# A nanobody against the helical face of acylphosphatase

An arginine on a helix of the target, acylphosphatase, sat at the centre of this site, surrounded by the backbone and side chains of a nanobody (VHH). Every structure and binding effect here was computed, not measured, and may be mistaken.

Target sequence: MKRVRVKIFGRVQGVFFRYNTRKIAERLGVKGWIRNCEDGSVEAVFEGEDKAVDKIIKWCHKGPSLAKVEKVDVEEEIYRGEFKDFRIVY

Starting nanobody: QVQLQESGGGLVQAGGSLRLSCAASGSTRYILTMGWYRQAPGKEREFVAGINFLGSTEYADSVKGRFTISRDNDTVYLQMNSLKPEDTAVYYCAADDDLRNAPPEDFQYWGQGTQVTVSS

Backbone model:
């Protein structure tokens, strides 16, 4: 089990990034949240099994077909087990 | 681990149709891409069609317009129409734990294959 915070830069808003990330998180059993930031980036917290979290981070480097991901910042955090599901937040 | 079981192969006349199925079992939640490959005698294994968890599809040029891939959870289907003798091959189901459109050279999981024979 691990927890990470990611910040995703590029053309990443308005391209279904959050919707597709939620679908993948639900498939993989990853919990947490994702949001659009005012600076045009996308931020997420992922909590789950190490393999599942690693796979969703790999997804973030690619994104949906309309996205152009330029950088993904990944920061490990202490696992808390605090989420029941994966949500889009505003 | 993941196991893949193909079905639906057989003998069909040119111009006919077949529908292949492949069921994945075991630890399948990490299977994000599934696809079909084929290998004719004396030829290299070649990509036929792929589909990912998000519904994106890709086809080899030789089958576009004739074959349709679809997916229902951990089962993938290949509808093969307007079959030609050149389509004769062993068809392999493949699965991978990355989200991709085009196949990698090394899919992680493979089925045993099902023979498709198209007679003239």
């Amino acid at each position: 089990m691990k927890r990470v915070r990611v910040k995703i830069f590029g053309r990443v808003q308005g391209v279904f990034f959050r919707y597709n990330t939620r679908k993948i998180a639900e498939r993989l059993g990853v919990k947490g949240w994702i949001r659009n930031c005012e600076d045009g980036s996308v931020e997420a917290v992922f909590e789950g099994e190490d393999k599942a979290v690693d796979k969703i981070i790999k997804w973030c480097h690619k994104g949906p077909s309309l996205a152009k991901v330029e950088k993904v910042d990944v920061e490990e955090e202490i696992y808390r087990g605090e989420f029941k599901d994966f949500r889009i937040v505003y | 681990q993941v196991q893949l079981q193909e079905s639906g192969g057989g003998l069909v006349q040119a111009g006919g149709s077949l529908r292949l199925s492949c069921a994945a079992s075991g630890s399948t939640r990490y299977i994000l891409t599934m696809g079909w490959y084929r290998q004719a005698p004396g030829k290299e294994r070649e990509f036929v069609a792929g589909i990912n968890f998000l519904g994106s599809t890709e086809y080899a040029d030789s089958v576009k317009g004739r074959f349709t891939i679809s997916r229902d959870n951990d089962t993938v289907y290949l509808q093969m129409n307007s079959l030609k003798p050149e389509d004769t091959a062993v068809y392999y189901c493949a699965a991978d734990d990355d989200l991709r459109n085009a196949p990698p050279e090394d899919f992680q999981y493979w089925g045993q294959g099902t023979q498709v024979t198209v007679s003239s």

Numbering runs sequentially along each chain and follows no antibody scheme.

The arginine was target R27. It hydrogen-bonded to the backbone of CDR1 residues T28, R29 and I31 and formed a salt bridge with framework D74, although framework R71 placed a like charge nearby. Around it, the target offered nonpolar surface at I24, L28, A52 and W59, several lysines, and E49 in a loop. CDR2 leaned on the helix bearing R27, while CDR3 reached target K55, K58 and W59.

Each round modified the parent sequence, meaning the best design so far, and substitutions were kept only when the variant beat it.

## Round 1: L54E+L99Q

L54E+L99Q was predicted to come out behind the parent sequence. Binder L54 had rested against target N20, K23 and W59, and binder L99 against target I24 and W59. The variant could not be placed reliably, perhaps because polar side chains covered the tryptophan poorly.

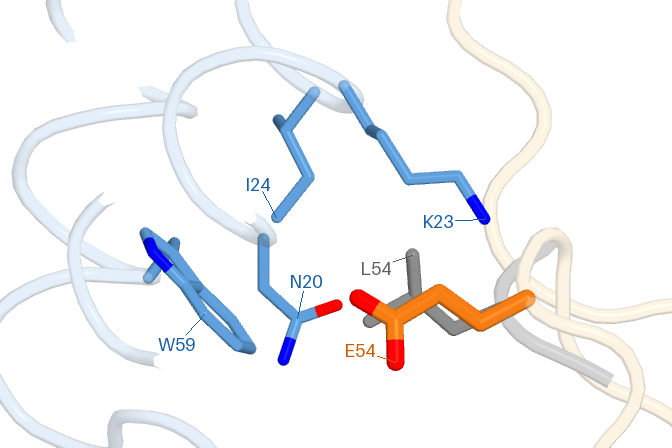
L54E laid onto the parent's pose near target N20, K23, I24 and W59, with the old side chain gray, the new one orange and target residues blue. The close-ups each come from a single predicted structure, whose polar contacts are dashed; the description keeps to bonds found in a majority of the models.

## Round 2: R29G+Y30F

R29G+Y30F amounted to a downgrade in predicted binding, with no trustworthy pose. Binder R29 had paired with target E49 and hydrogen-bonded to the backbone of target L28. Binder Y30 had lain against target L28, K51, A52 and K55 and also hydrogen-bonded to E49. Together the substitutions removed the groups that held this glutamate, a plausible cause.

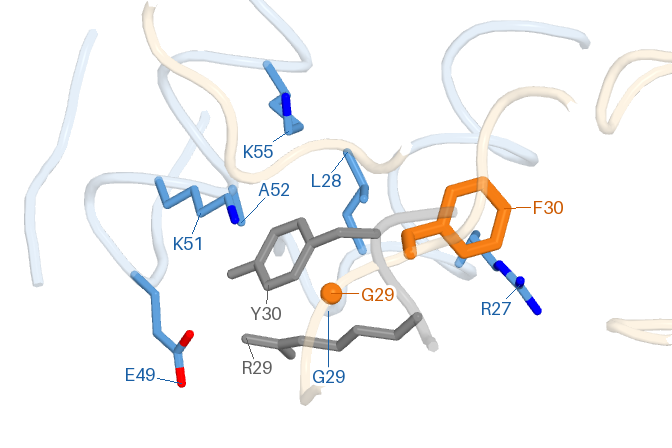
R29G+Y30F laid onto the parent's pose beside target R27, L28, E49 and K55.

## Round 3: Y30W+L54N+D98V

For Y30W+L54N+D98V, the computed verdict was reduced affinity. The binding mode became uncertain. Tryptophan enlarged the ring beside target L28, asparagine put an amide beside target W59, and valine could not reproduce binder D98's salt bridge with target K58. Any of these could have been responsible.

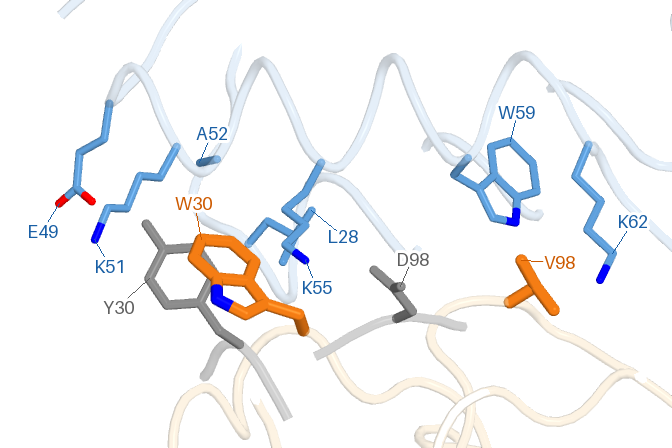
Y30W and D98V with target L28, K55, W59 and K62.

## Round 4: R29K+F53I+N101D

R29K+F53I+N101D strengthened predicted binding and gave the new parent sequence. Binder K29 kept the arginine's hydrogen bonds and its salt bridge with target E49, and additionally settled against target L28. Binder F53 had contacted target K23 and R27, whereas I53 met I24 and R27, bringing aliphatic surfaces together. Binder D101 paired with target K62, where asparagine had made no lasting contact. Each change was chemically sensible, but their contributions could not be separated.

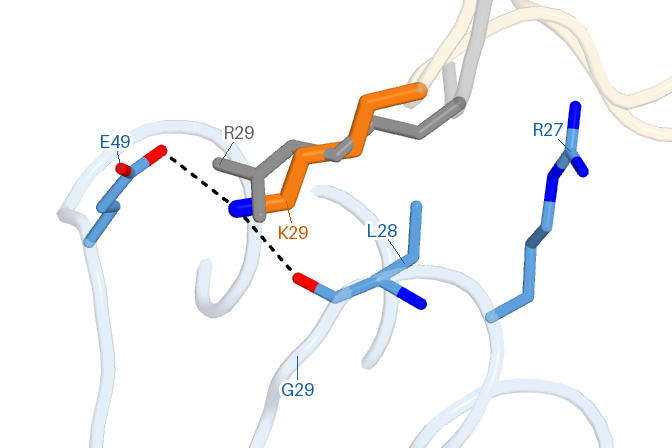
R29K beside target R27, L28, G29 and E49.

## Round 5: D97T+D98K+L99I

The D97T+D98K+L99I change hurt modelled binding. Binder D97 had formed salt bridges with target K51 and K55, but threonine only grazed K55. Binder D98 had paired with target K55 and K58, while lysine found no stable partner. Binder I99 kept target W59 and added I24, so the likelier problem was losing negative charge opposite the lysines.

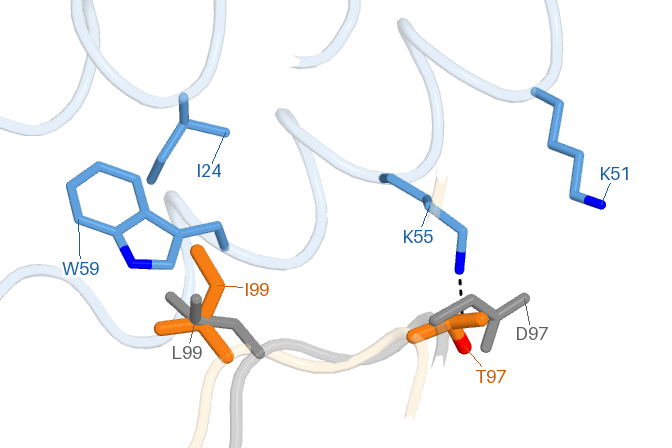
D97T and L99I with target I24, K51, K55 and W59.

## Round 6: T28S+D98E

If tested, T28S+D98E would be expected to fall far behind the parent sequence. No dependable complex emerged. Binder T28 had bonded to target R27 through its backbone, which serine shares, and glutamate kept the charge facing target K55 and K58. The contacts did not readily explain so large a loss.

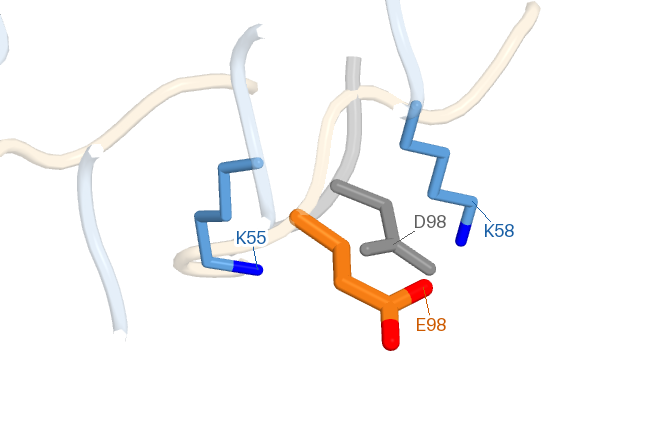
D98E laid onto the parent's pose near target K55 and K58.

## Round 7: K29Q+Y30L+D101W

K29Q+Y30L+D101W was a large predicted downgrade, leaving the nanobody's placement unresolved. Glutamine removed the charge paired with target E49, and tryptophan the charge paired with target K62. Leucine replaced the flat ring that had spanned target L28, K51, A52 and K55. The damage may have been cumulative.

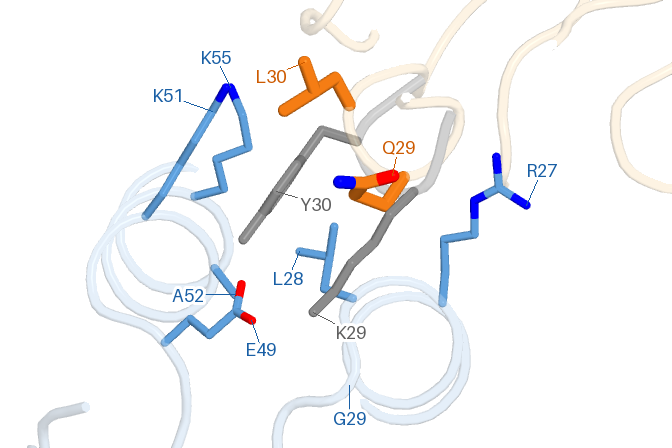
K29Q and Y30L laid onto the parent's pose near target R27, L28, E49 and K55.

## Round 8: Y30L+L54T

Y30L+L54T was computed to be strongly affinity-reducing, again without a credible pose. Besides the loss of the CDR1 ring, threonine shortened binder residue 54, which in this parent contacted target N20, K23, I24 and W59. Both smaller side chains probably covered less nonpolar surface.

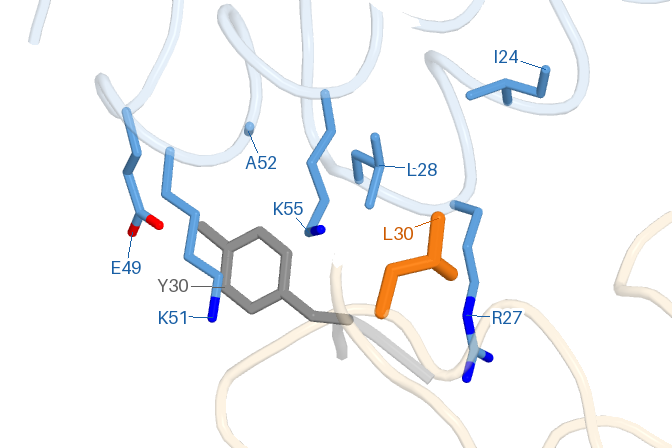
Y30L laid onto the parent's pose among target L28, K51, A52 and K55.

## Round 9: L32Q+L54A

L32Q+L54A greatly weakened predicted binding, and no orientation was well supported. Binder L32 had only brushed target R27 and L28, though it may have helped shape CDR1. Alanine at binder position 54 removed most of the side chain lying against target I24 and W59, the more obvious loss.

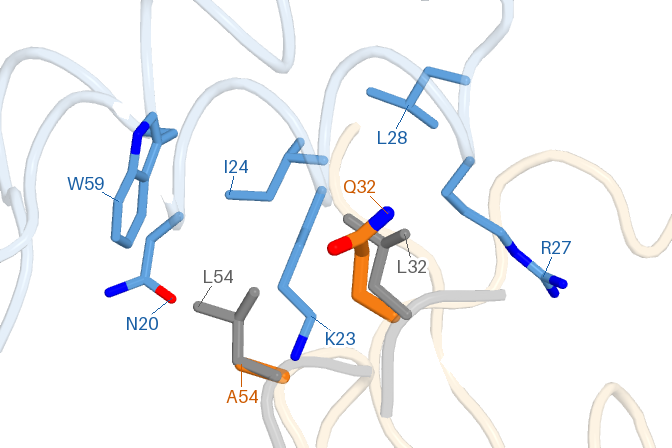
L32Q+L54A laid onto the parent's pose near target I24, R27, L28 and W59.

## Round 10: L54P+D101Q

The L54P+D101Q change hurt binding in the prediction. Binder P54 still contacted target N20 and I24 and made a backbone hydrogen bond with K23, but no longer reached W59. Binder Q101 lost the salt bridge with target K62. Elsewhere, binder L99 gained target I24 while binder D98 released target K55. The new contacts apparently did not repay the losses.

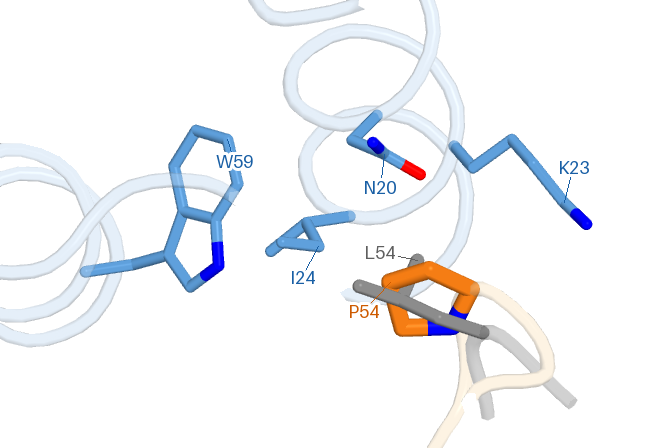
L54P with target N20, K23, I24 and W59.

## Round 11: K29E+L32W

K29E+L32W was predicted to land well behind the parent sequence, with no convincing complex. Glutamate put a negative charge where binder K29 had paired with target E49, suggesting repulsion. Tryptophan added considerable bulk at a position that had been only marginally in contact with target R27 and L28.

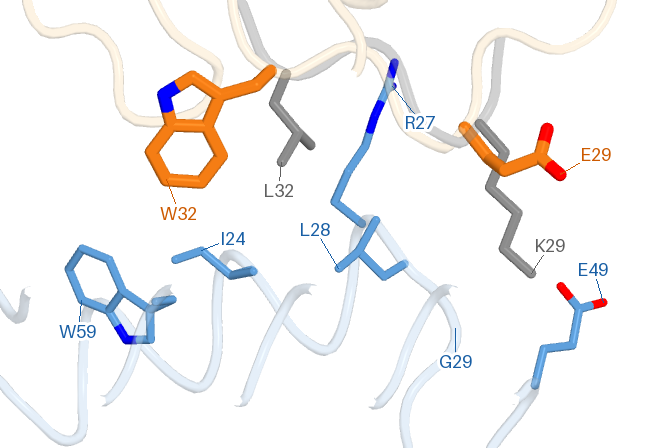
K29E+L32W laid onto the parent's pose near target R27, L28, E49 and W59.

## Round 12: Y30F+I31V+R100F

Y30F+I31V+R100F was an upgrade in predicted binding and became the parent sequence. Binder F30 lost the hydrogen bond to target E49 but kept the ring's other contacts, and binder V31 retained the backbone bond to target R27. Binder R100 had made no persistent contact, whereas F100 lay against target K58 and K62. Replacing a positive charge with a ring plausibly suited these lysines and their aliphatic stems.

Binder L99 also gained target I24, while binder D101 lost its salt bridge with target K62. The tyrosine hydroxyl was dispensable here, which cast suspicion on R29G in round 2.

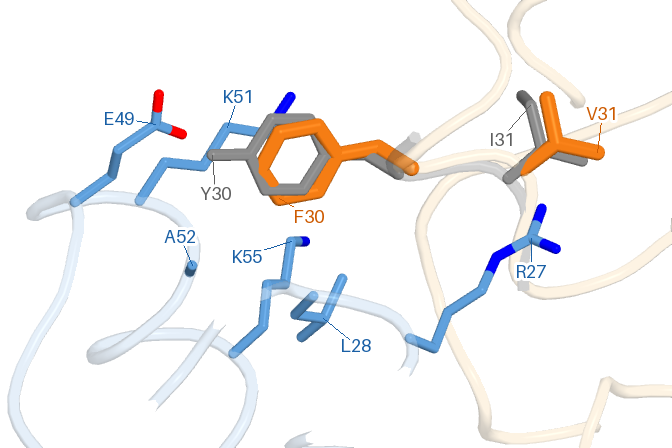
Y30F and I31V with target R27, L28, E49 and K55.

## Round 13: K29Y+L32I

For K29Y+L32I, the computed verdict was sharply reduced affinity. The pose became unreliable. Tyrosine could not replace binder K29's salt bridge with target E49, and isoleucine moved a branch closer to the CDR1 backbone. The pattern at binder position 29 suggested a need for positive charge.

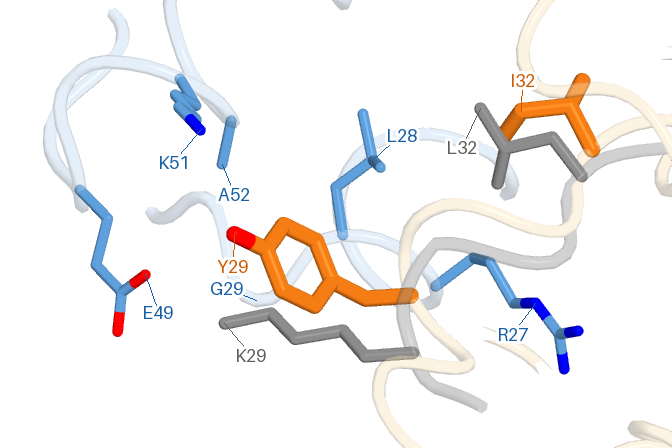
K29Y+L32I near target R27, L28, E49 and K51.

## Round 14: L32F+L54P+D98Y

L32F+L54P+D98Y severely weakened modelled binding, leaving no clear binding mode. Proline at binder position 54 had previously failed to reach target W59, and tyrosine removed the charge paired with target K58. Phenylalanine enlarged binder residue 32 beside target R27 and L28, but its share was unknown.

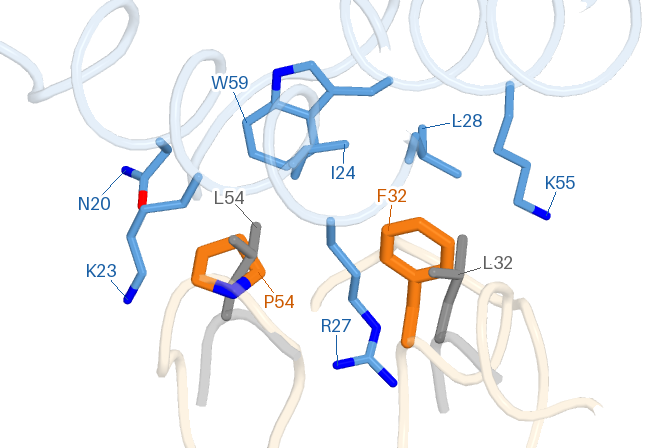
L32F and L54P with target K23, I24, R27, L28 and W59.

## Round 15: F30I+L54G

The F30I+L54G change badly hurt predicted binding, and the complex was poorly defined. Isoleucine replaced the ring against target L28, K51, A52 and K55, while glycine left no side chain for target I24 and W59. As in round 8, reduced packing at both positions seemed the likely cause.

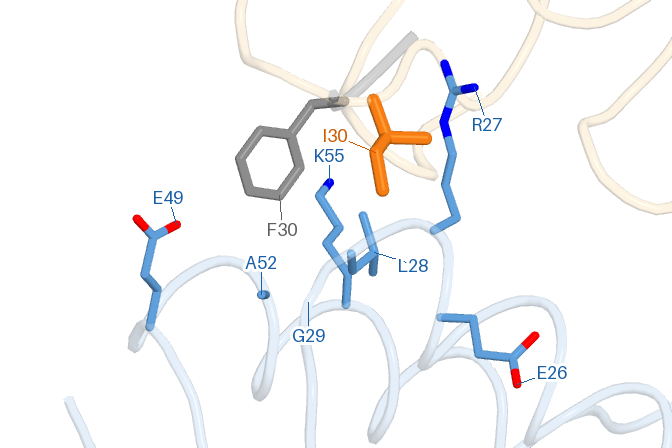
F30I laid onto the parent's pose near target L28, E49, A52 and K55.

## Round 16: S56N+D96S

If tested, S56N+D96S would be expected to come out ahead of the parent sequence, and both substitutions were carried forward. Neither binder position contacted the target consistently before or after. An effect on CDR2 or CDR3 conformation was possible, but the contacts did not explain the gain.

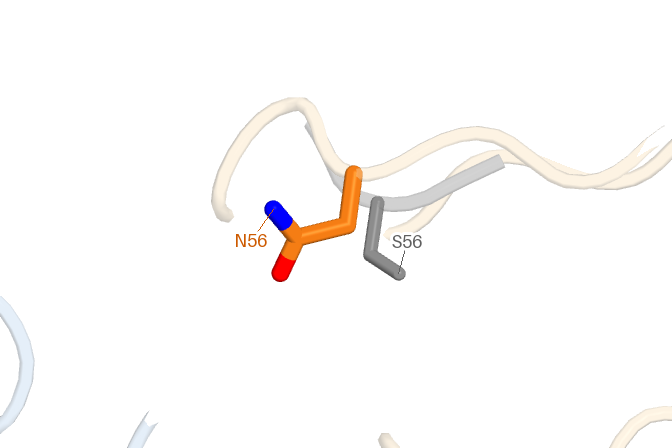
S56N, with no target residue close enough to be drawn.

## Round 17: F30I+I53E

F30I+I53E was a steep downgrade in computed binding, with no secure placement. The CDR1 ring was again removed, and glutamate replaced binder I53 against target I24 and R27. An acid might have paired with the arginine, but would also have put charge against the isoleucine. Neither substitution could be blamed alone.

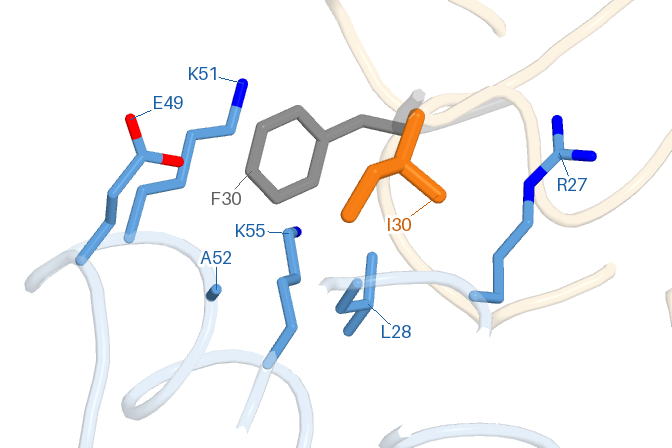
F30I laid onto the parent's pose among target L28, K51, A52 and K55.

## Round 18: E105S+D106S

E105S+D106S was computed to be affinity-enhancing, and both substitutions were kept. These CDR3 positions stayed clear of lasting target contact as acids and as serines. The contacts offered no explanation, although the result suggested that negative charge was not useful everywhere in the loop.

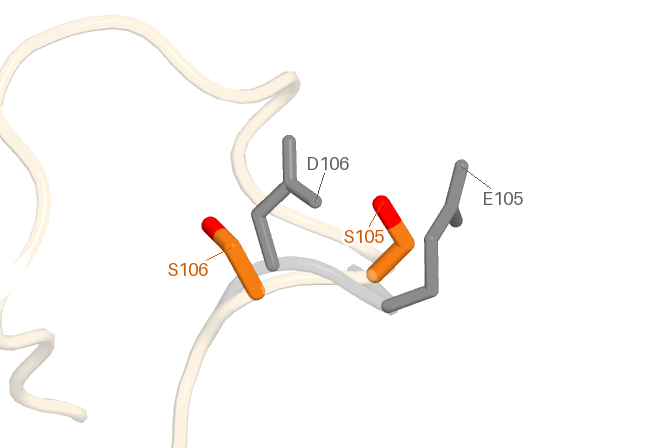
E105S+D106S, with no target residue near enough to be drawn.

## The resulting design

The best design came from round 18 and carried R29K+Y30F+I31V+F53I+S56N+D96S+R100F+N101D+E105S+D106S. Its predicted binding was far better than that of the starting nanobody, and its interface was modelled with confidence. In this complex, binder F100 lay against target W59 and K62.

Final nanobody: QVQLQESGGGLVQAGGSLRLSCAASGSTKFVLTMGWYRQAPGKEREFVAGINILGNTEYADSVKGRFTISRDNDTVYLQMNSLKPEDTAVYYCAASDDLFDAPPSSFQYWGQGTQVTVSS

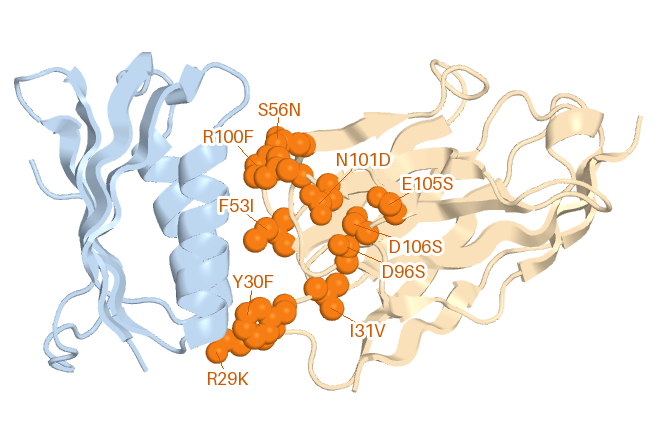
The whole final complex, with the target pale blue, the binder pale orange and side chains that differ from the start as orange spheres.

## What the predictions favored

Because substitutions always came in groups, preferences at single positions remained inferences. Around target R27, the best design preserved the backbone hydrogen bonds from binder positions 28, 29 and 31, along with the salt bridge from framework D74. The predictions favored a positive side chain at binder position 29, facing target E49, and a tyrosine or phenylalanine ring at 30, across target L28, K51, A52 and K55.

Target I24 and W59 were best served by nonpolar partners: binder I53, L54 and L99, joined by F100 between target W59 and K62. Aspartates at binder positions 97 and 98 suited target K51, K55 and K58. The salt bridge from binder D101 appeared optional, and the acids at 96, 105 and 106 could be given up.

The predictions argued against removing or reversing the charge at binder position 29, putting an aliphatic residue or tryptophan at 30, and placing polar residues at 53 or 99. Every variant that replaced binder L32, L54 or D98 also fared worse, even with glutamate at 98. Overall, they favored close nonpolar packing on the helices, with charges placed directly opposite their partners.